The target is an aminopeptidase from Photobacterium, and the sequence considered here may represent a single domain of the enzyme. Its binding site is a largely helical surface, where hydrophobic side chains lie beside acidic ones from the helix and neighboring loops. The binder is a nanobody of 126 residues. All structures and binding outcomes described below are computed, and none has been measured.

Target sequence: MDYDFSQTEINIEQGTLVVTPPLFEFDNFTVVAKVLLQRLDATLIDQEPSADLQQWLIDFEGCQLLLKAEYYTASMWLELLTLNDIESLIFIQQLLSHY

Starting nanobody sequence: QVQLVESGGGLVQAGGSLRLSCAASGRIPLFAVMGWYRQAPGKQRELVAAIDILGKTEYGDFVKGRFTISRGNAKNTVYLQMNSLSVEDTAVYYCAATRKPRGGGFLTDAEGYSYWGQGTQVTVSS

A model of the two together, with the target as the first chain:
Amino acid sequence: MDYDFSQTEINIEQGTLVVTPPLFEFDNFTVVAKVLLQRLDATLIDQEPSADLQQWLIDFEGCQLLLKAEYYTASMWLELLTLNDIESLIFIQQLLSHY
Amino acid sequence: QVQLVESGGGLVQAGGSLRLSCAASGRIPLFAVMGWYRQAPGKQRELVAAIDILGKTEYGDFVKGRFTISRGNAKNTVYLQMNSLSVEDTAVYYCAATRKPRGGGFLTDAEGYSYWGQGTQVTVSS
């Protein structure tokens, strides 16, 4: 899979990293999300879909965080469980910008 | 999968300088923190220097401004410039790296580093 995740927007105060998914493959959230996890070498711990929001609990190098996607807005973002892990989110942004 | 390869060690006279290099390789050779530890015979492994991906650095107390850690442009290589070397600097120098950054002193905690090189010998003669 050769998706481009390099264009991201970080909000340090909220602990979120918005990721722009590929345009013509957005209706395949699960596929895009799995490619993102492979790009980060992160693992899926648990997933909990709902009507408006898909939410995956993931592990990145021992840091647990949420991968969220919203169907109607075609939005995908990472969200910290605690702002104590903000440096992991910043590192994730740097990884995505390089690959 | 990840490999850290040190180079630049060797024999140097007291007062001299050496520059150590460490190159990371593998599928994702980018790390949140990279650094240098050293171990002399009969001593515990100790922090020499560490640098995070944003350029924040920490040094061991014994460095006292003599050593400088830096990161290459691609951020998968780390360097240690060692000046004003003395016999007490004789040790095996190890490159270390981790993808798990934490604030507040984490850079100095050896248990926080997931990957280690094989080491390069630095010998300072008087």
């Amino acid at each position: 899979m050769d998706y481009d995740f390099s264009q991201t927007e970080i909000n340090i105060e909220q602990g979120t990293l918005v990721v722009t998914p590929p345009l013509f493959e957005f209706d395949n959230f699960t596929v895009v999300a799995k490619v993102l996890l492979q790009r980060l070498d992160a693992t899926l711990i648990d997933q909990e879909p709902s009507a408006d929001l898909q939410q995956w609990l993931i592990d990145f190098e021992g840091c647990q965080l949420l991968l969220k996607a919203e169907y109607y807005t075609a939005s995908m973002w990472l969200e910290l469980l605690t702002l104590n892990d903000i440096e992991s989110l910043i590192f994730i942004q740097q990884l995505l910008s390089h690959y | 999968q990840v490999q850290l390869v040190e180079s630049g060690g060797g024999l140097v006279q007291a007062g001299g300088s050496l520059r150590l290099s460490c190159a990371a390789s593998g599928r994702i050779p980018l790390f949140a923190v990279m650094g240098w530890y050293r171990q002399a015979p009969g001593k515990q492994r100790e922090l020499v220097a560490a640098i995070d991906i944003l350029g924040k650095t920490e040094y061991g107390d014994f460095v006292k401004g003599r050593f400088t850690i830096s990161r290459g442009n691609a951020k998968n290589t780390v360097y240690l410039q060692m000046n004003s070397l003395s016999v007490e600097d004789t040790a095996v120098y190890y490159c270390a790296a981790t993808r798990k950054p934490r604030g507040g002193g984490f850079l100095t905690d050896a248990e926080g580093y997931s990957y280690w090189g094989q080491g390069t010998q630095v010998t300072v003669s008087s």

Residues are numbered sequentially along each chain rather than by an antibody scheme. In the starting model, binder L30 and A32 in CDR1, I53 in CDR2 and P101 in CDR3 gather around F91 on the target helix, while binder R27 and R99 form salt bridges with target D41 and E61, respectively. Each step edits the parent sequence, meaning the best design up to that point, and is judged against it.

In the first step, K56R yields a binder predicted to grip the target about as firmly as the parent sequence. The CDR2 lysine has no stable contact, whereas arginine forms a salt bridge with target E87. A backbone hydrogen bond from binder G103 to the same glutamate disappears, so gain and loss may cancel. The edit is not kept.

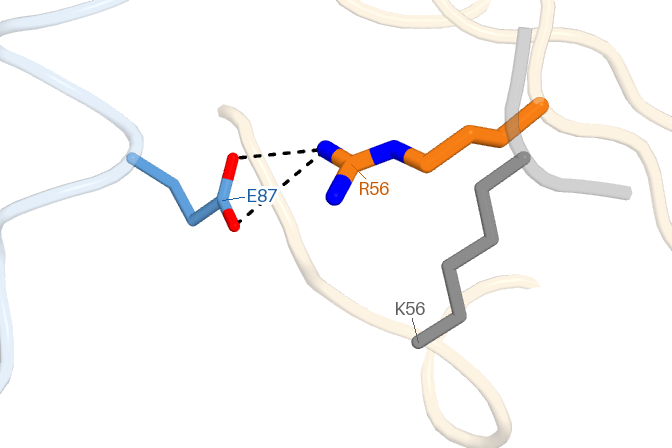
K56R beside target E87, with the old side chain in gray, the new one in orange and target residues in blue. The close-ups each come from a single predicted structure, whose polar contacts are dashed; some don't hold up in repeat predictions, and the text doesn't count them.

Against the target, the L30D form is predicted to perform far worse than the parent sequence. The leucine rests against target F91, Q94 and L95, and with aspartate the binder cannot be placed reliably. A short, charged side chain probably loses hydrophobic contact while paying a high price for shedding its water.

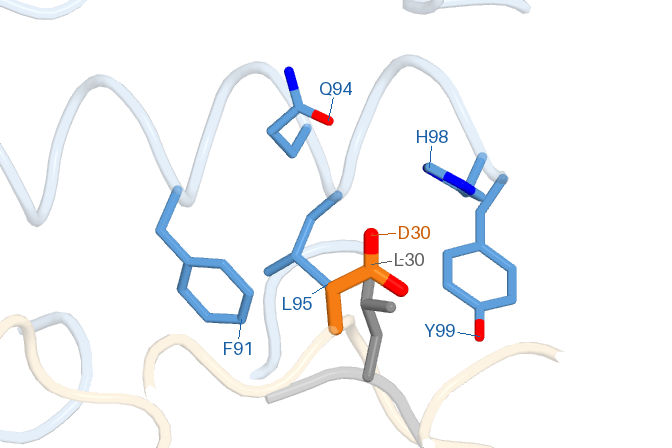
L30D overlaid on the parent pose, with target F91, Q94, L95 and H98.

The P29W+F31Y variant, built from the same parent sequence, is computed to be much the weaker binder. These CDR1 residues originally only graze the target, P29 at Y99 and F31 at F91, and the variant has no dependable binding geometry. Losing a rigid proline or adding bulk could disturb the loop, but the two edits cannot be separated.

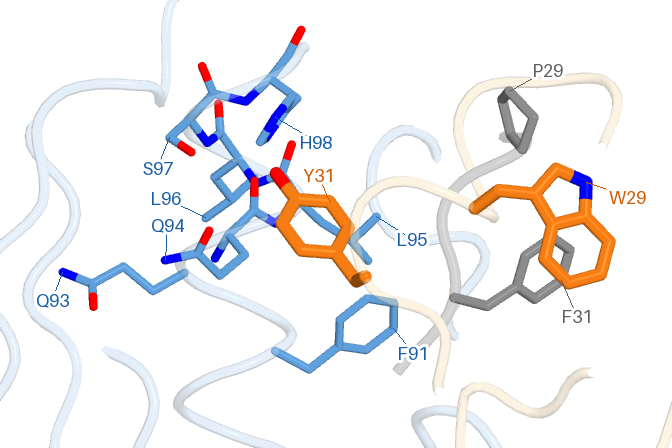
P29W+F31Y overlaid on the parent pose, with target F91, Q94, L95 and H98.

K100Y gives a binder whose modelled grip is far looser than that of the parent sequence. The CDR3 lysine lies against target E61, whereas the tyrosine variant finds no convincing position. A flexible, positive side chain plausibly suits this acidic loop better than a neutral ring. The starting design remains the parent sequence.

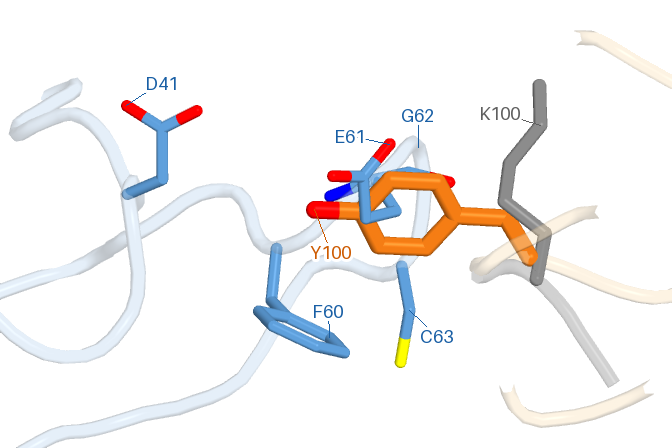
K100Y overlaid on the parent pose, with target D41, F60, E61, G62 and C63.

The K56R+K100R form is predicted to perform better than the parent sequence, and both edits are carried forward. Where the lysine at position 100 simply lies against target E61, arginine also touches C63, hydrogen bonds to the backbone of E61 and G62, and forms a salt bridge with D85. Its broad guanidinium group can donate hydrogen bonds in several directions. Binder R56 again pairs with target E87, while the G103 bond to E87 and the contact of binder L54 with target I90 are lost. Since K56R alone makes little difference, the gain probably comes from K100R, alone or in cooperation with R56.

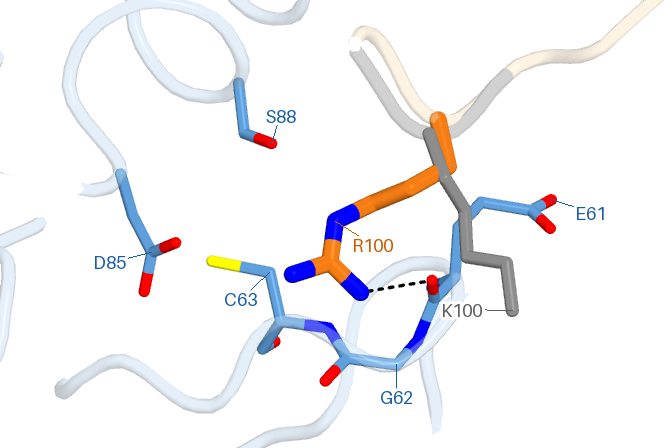
K100R with target E61, G62, C63, D85 and S88.

Built from this new parent sequence, the F31N+R100Q variant is expected to be a far weaker binder. No reliable complex emerges. Glutamine lacks the charge that pairs binder R100 with target D85, and asparagine removes an aromatic ring that lightly brushes target F91. Either edit, or both, could be responsible.

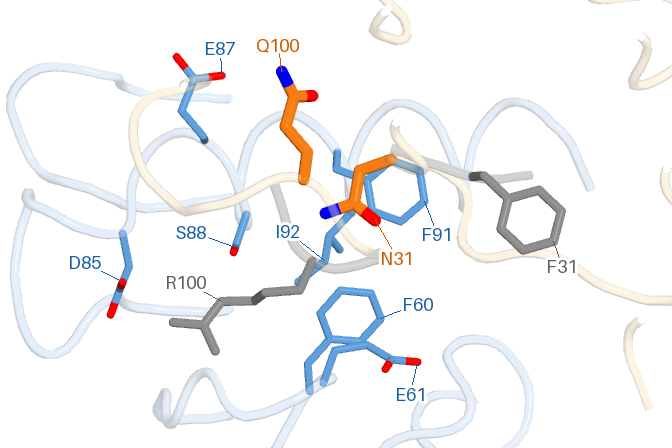
F31N+R100Q overlaid on the parent pose, with target E61, D85, E87 and F91.

L30N yields a binder predicted to hold the target far less firmly than the parent sequence. The leucine here covers target F91, Q94, L95 and H98, and its replacement leaves the binding geometry uncertain. Because asparagine is neutral, charge alone is unlikely to explain the earlier aspartate result, and lost hydrophobic contact fits both.

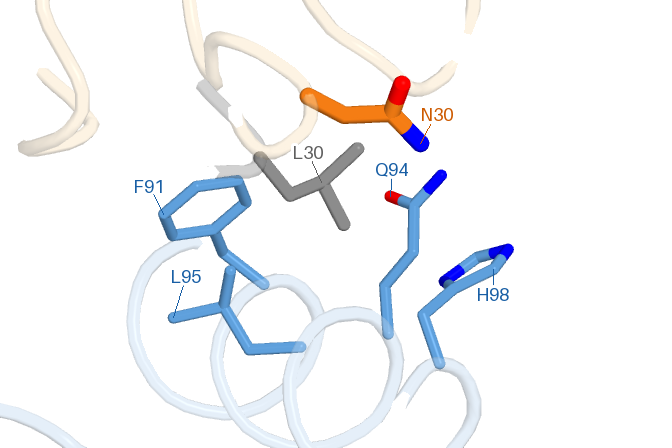
L30N with target F91, Q94, L95 and H98.

Against the target, the G112D form is computed to perform better than the parent sequence, which it replaces. Neither glycine nor aspartate at this CDR3 position makes a lasting target contact, and binder R100 loses its hydrogen bond to the backbone of target E61. The contacts do not explain the improvement, although an effect on loop conformation is possible.

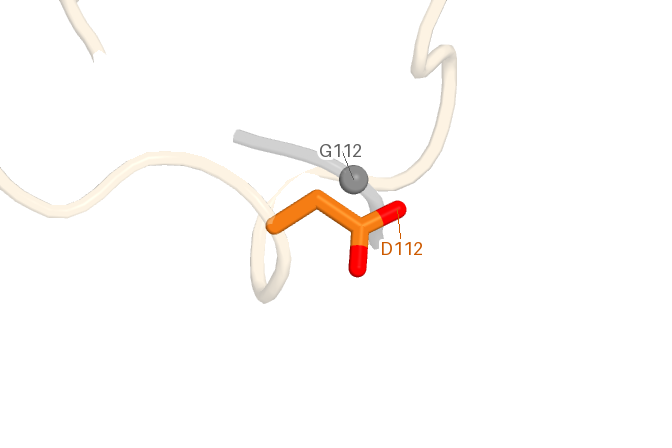
G112D, with no target residue near enough to be drawn.

The A32G variant is, by prediction, a much weaker binder than the parent sequence. The alanine methyl group sits against target F91, and without it the nanobody has no well-defined placement. Glycine removes this small hydrophobic contact and also frees the CDR1 backbone, either of which may matter.

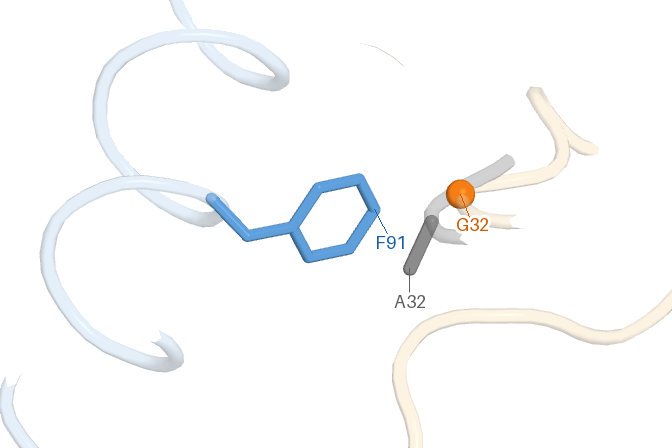
A32G with target F91.

A32Y+R99T produces a binder expected to grip far less firmly than the parent sequence, and its position on the target is unresolved. Before the edits, binder R99 forms salt bridges with target D41 and E61, hydrogen bonds to the L40 backbone and lies along F60 and E61. Threonine has neither the reach nor the charge for this role, while tyrosine may be too large for the place of binder A32 beside target F91. The share due to each edit is unknown.

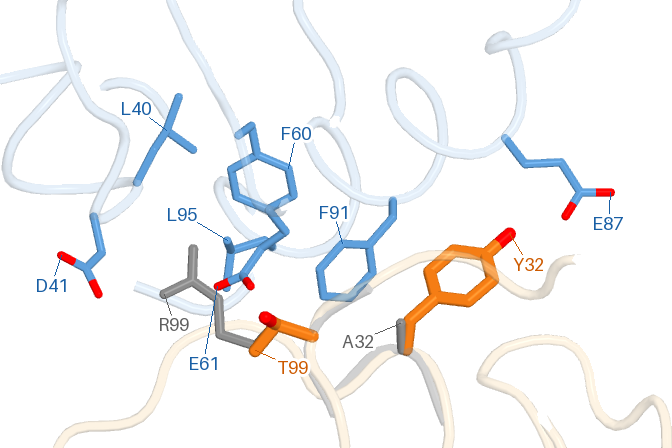
A32Y+R99T overlaid on the parent pose, with target L40, D41, F60, E61 and F91.

The L30V+R100Q form fares far worse than the parent sequence in the predictions, giving no trustworthy complex. Valine is hydrophobic but shorter than leucine, and may not span target F91, Q94, L95 and H98. Binder R100 only skims target E61 in this parent sequence, yet its charge could still count, so the loss cannot be assigned to valine alone.

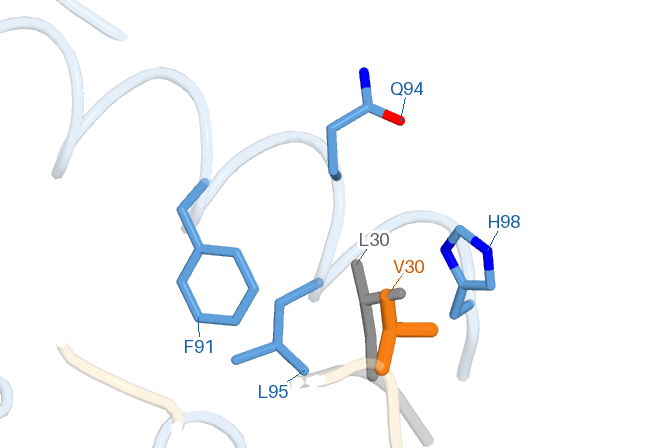
L30V overlaid on the parent pose, with target F91, Q94, L95 and H98.

Made from the same parent sequence, the P101Y variant is modelled as by far the weaker binder. The proline nestles against target E87, S88 and F91, whereas the tyrosine form cannot be positioned with confidence. The compact ring probably both fits the helix surface and restrains CDR3 in a way that tyrosine cannot.

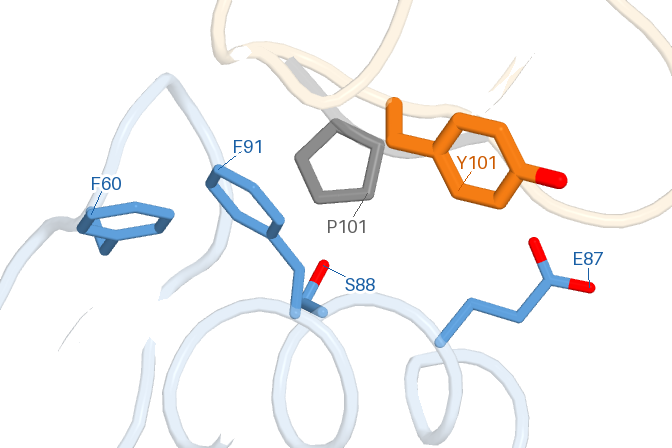
P101Y overlaid on the parent pose, with target F60, E87, S88 and F91.

I53F yields a binder predicted to grip more firmly than the parent sequence, and the edit is retained. Phenylalanine preserves the contacts that isoleucine makes with target F91 and Q94 and adds one with I90. The larger nonpolar side chain appears to let CDR2 cover more of the hydrophobic face of the helix.

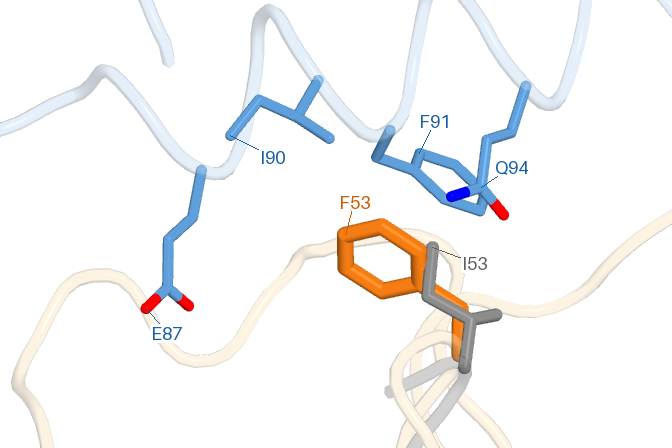
I53F with target E87, I90, F91 and Q94.

Against the target, the F53Y form is expected to perform worse than the updated parent sequence. Tyrosine still meets target F91 and Q94 but loses I90, and a new hydrogen bond from binder R99 to the backbone of target D41 does not compensate. The hydroxyl, which needs water or a polar partner, may shift the ring away from I90. Phenylalanine stays.

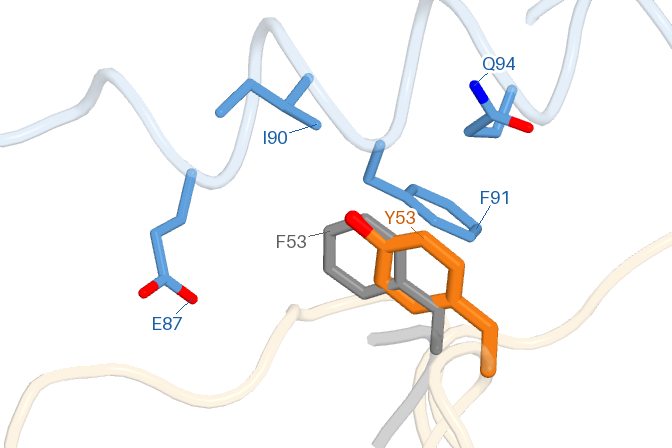
F53Y with target E87, I90, F91 and Q94.

The L30P variant is computed to bind far more weakly than the parent sequence. Proline keeps contact with target L95 but gives up F91, Q94 and H98. The salt bridge from binder R27 to target D41 also disappears, as does the contact of binder P29 with target H98. This wider loss suggests that proline distorts CDR1 as well as covering less of the helix.

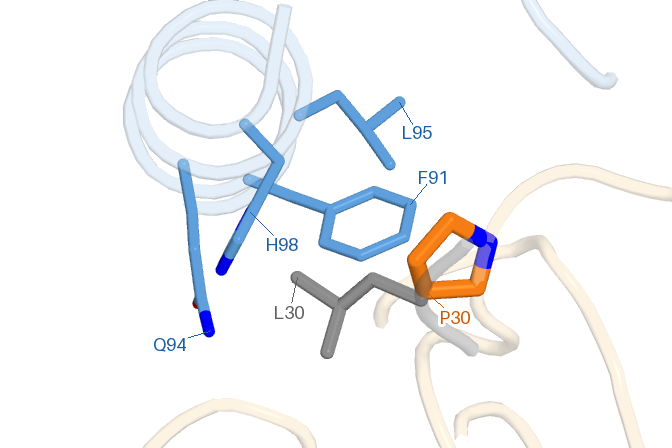
L30P with target F91, Q94, L95 and H98.

R99N gives a binder whose predicted hold is less firm than that of the parent sequence. Asparagine touches target E61 and F91, but lacks the salt bridges to D41 and E61, the hydrogen bond to the L40 backbone and the contact with F60. The length and charge of arginine seem to be what allow it to link the two acidic loops.

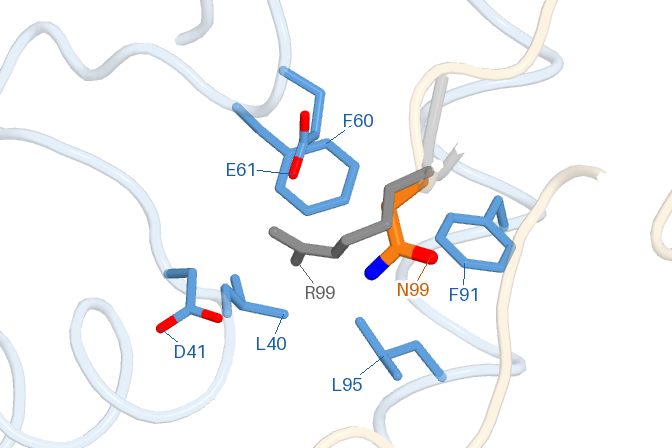
R99N with target L40, D41, F60, E61 and F91.

The P101Y form, this time made in the background containing F53, is predicted to perform far worse than the parent sequence. The binder shifts on the target. In place of the proline contacts with target E87, S88 and F91, tyrosine lies against L66 and L81 and makes backbone hydrogen bonds to Q55 and K68. Binder R27 loses target D41, and binder L30 loses target H98. The new contacts thus belong to a displaced arrangement and apparently cannot replace the old ones.

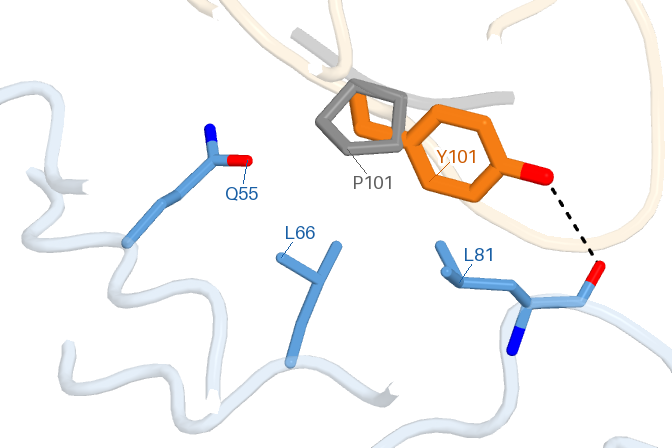
P101Y with the parent binder overlaid on the variant pose, showing target Q55, L66 and L81.

Built from the unchanged parent sequence, the R100L+R102K variant is modelled as the weaker binder and is not kept. Leucine rests against target E61 without the hydrogen bond that arginine makes to its backbone, and lysine at binder position 102 loses a marginal contact with target E87. Reduced polar complementarity is a plausible cause, although neither edit is tested alone.

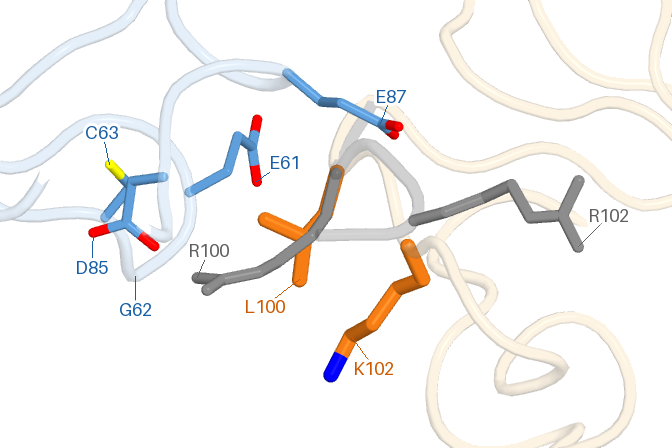
R100L+R102K with target E61, G62, C63, D85 and E87.

The best design overall carries I53F+K56R+K100R+G112D. It is predicted to bind far better than the starting nanobody, and its interface is modelled with moderate confidence.

Final nanobody sequence: QVQLVESGGGLVQAGGSLRLSCAASGRIPLFAVMGWYRQAPGKQRELVAAIDFLGRTEYGDFVKGRFTISRGNAKNTVYLQMNSLSVEDTAVYYCAATRRPRGGGFLTDAEDYSYWGQGTQVTVSS

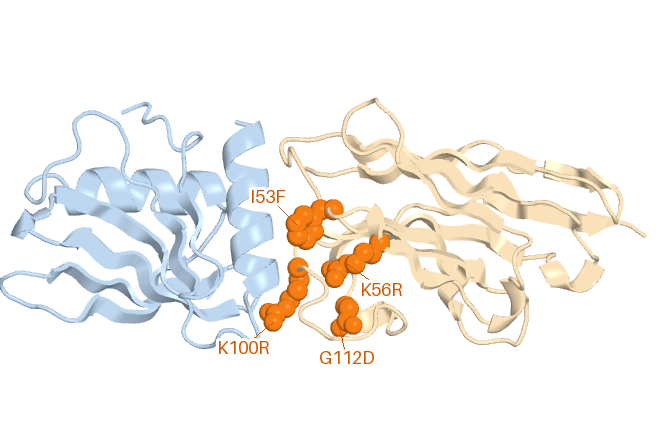
The whole final complex, with the target in pale blue, the binder in pale orange and the side chains that differ from the start as orange spheres.

The predictions favor a binder that surrounds target F91 with closely fitting nonpolar side chains. On the nanobody, these are leucine at position 30, extending along the helix to target H98, a small alanine at 32, phenylalanine at 53, reaching target I90, and proline at 101. Around this center they favor long, positive side chains facing the acidic residues of the target: binder R99 between D41 and E61, R27 at D41, and R100 at the E61 loop. Binder R56 pairs with target E87 but shows no clear benefit alone, whereas aspartate at binder position 112 is favored without any stable contact.

The predictions disfavor polar residues or proline at binder position 30, glycine at 32, tyrosine at 100 or 101, a hydroxyl on the ring at 53, and a short, neutral side chain at 99. Changes at positions 29, 31 and 102, valine at 30 and a large ring at 32 warrant caution, though the evidence comes only from paired edits. Overall, the favored binder covers the hydrophobic face of the helix while keeping its arginines within reach of the acidic rim.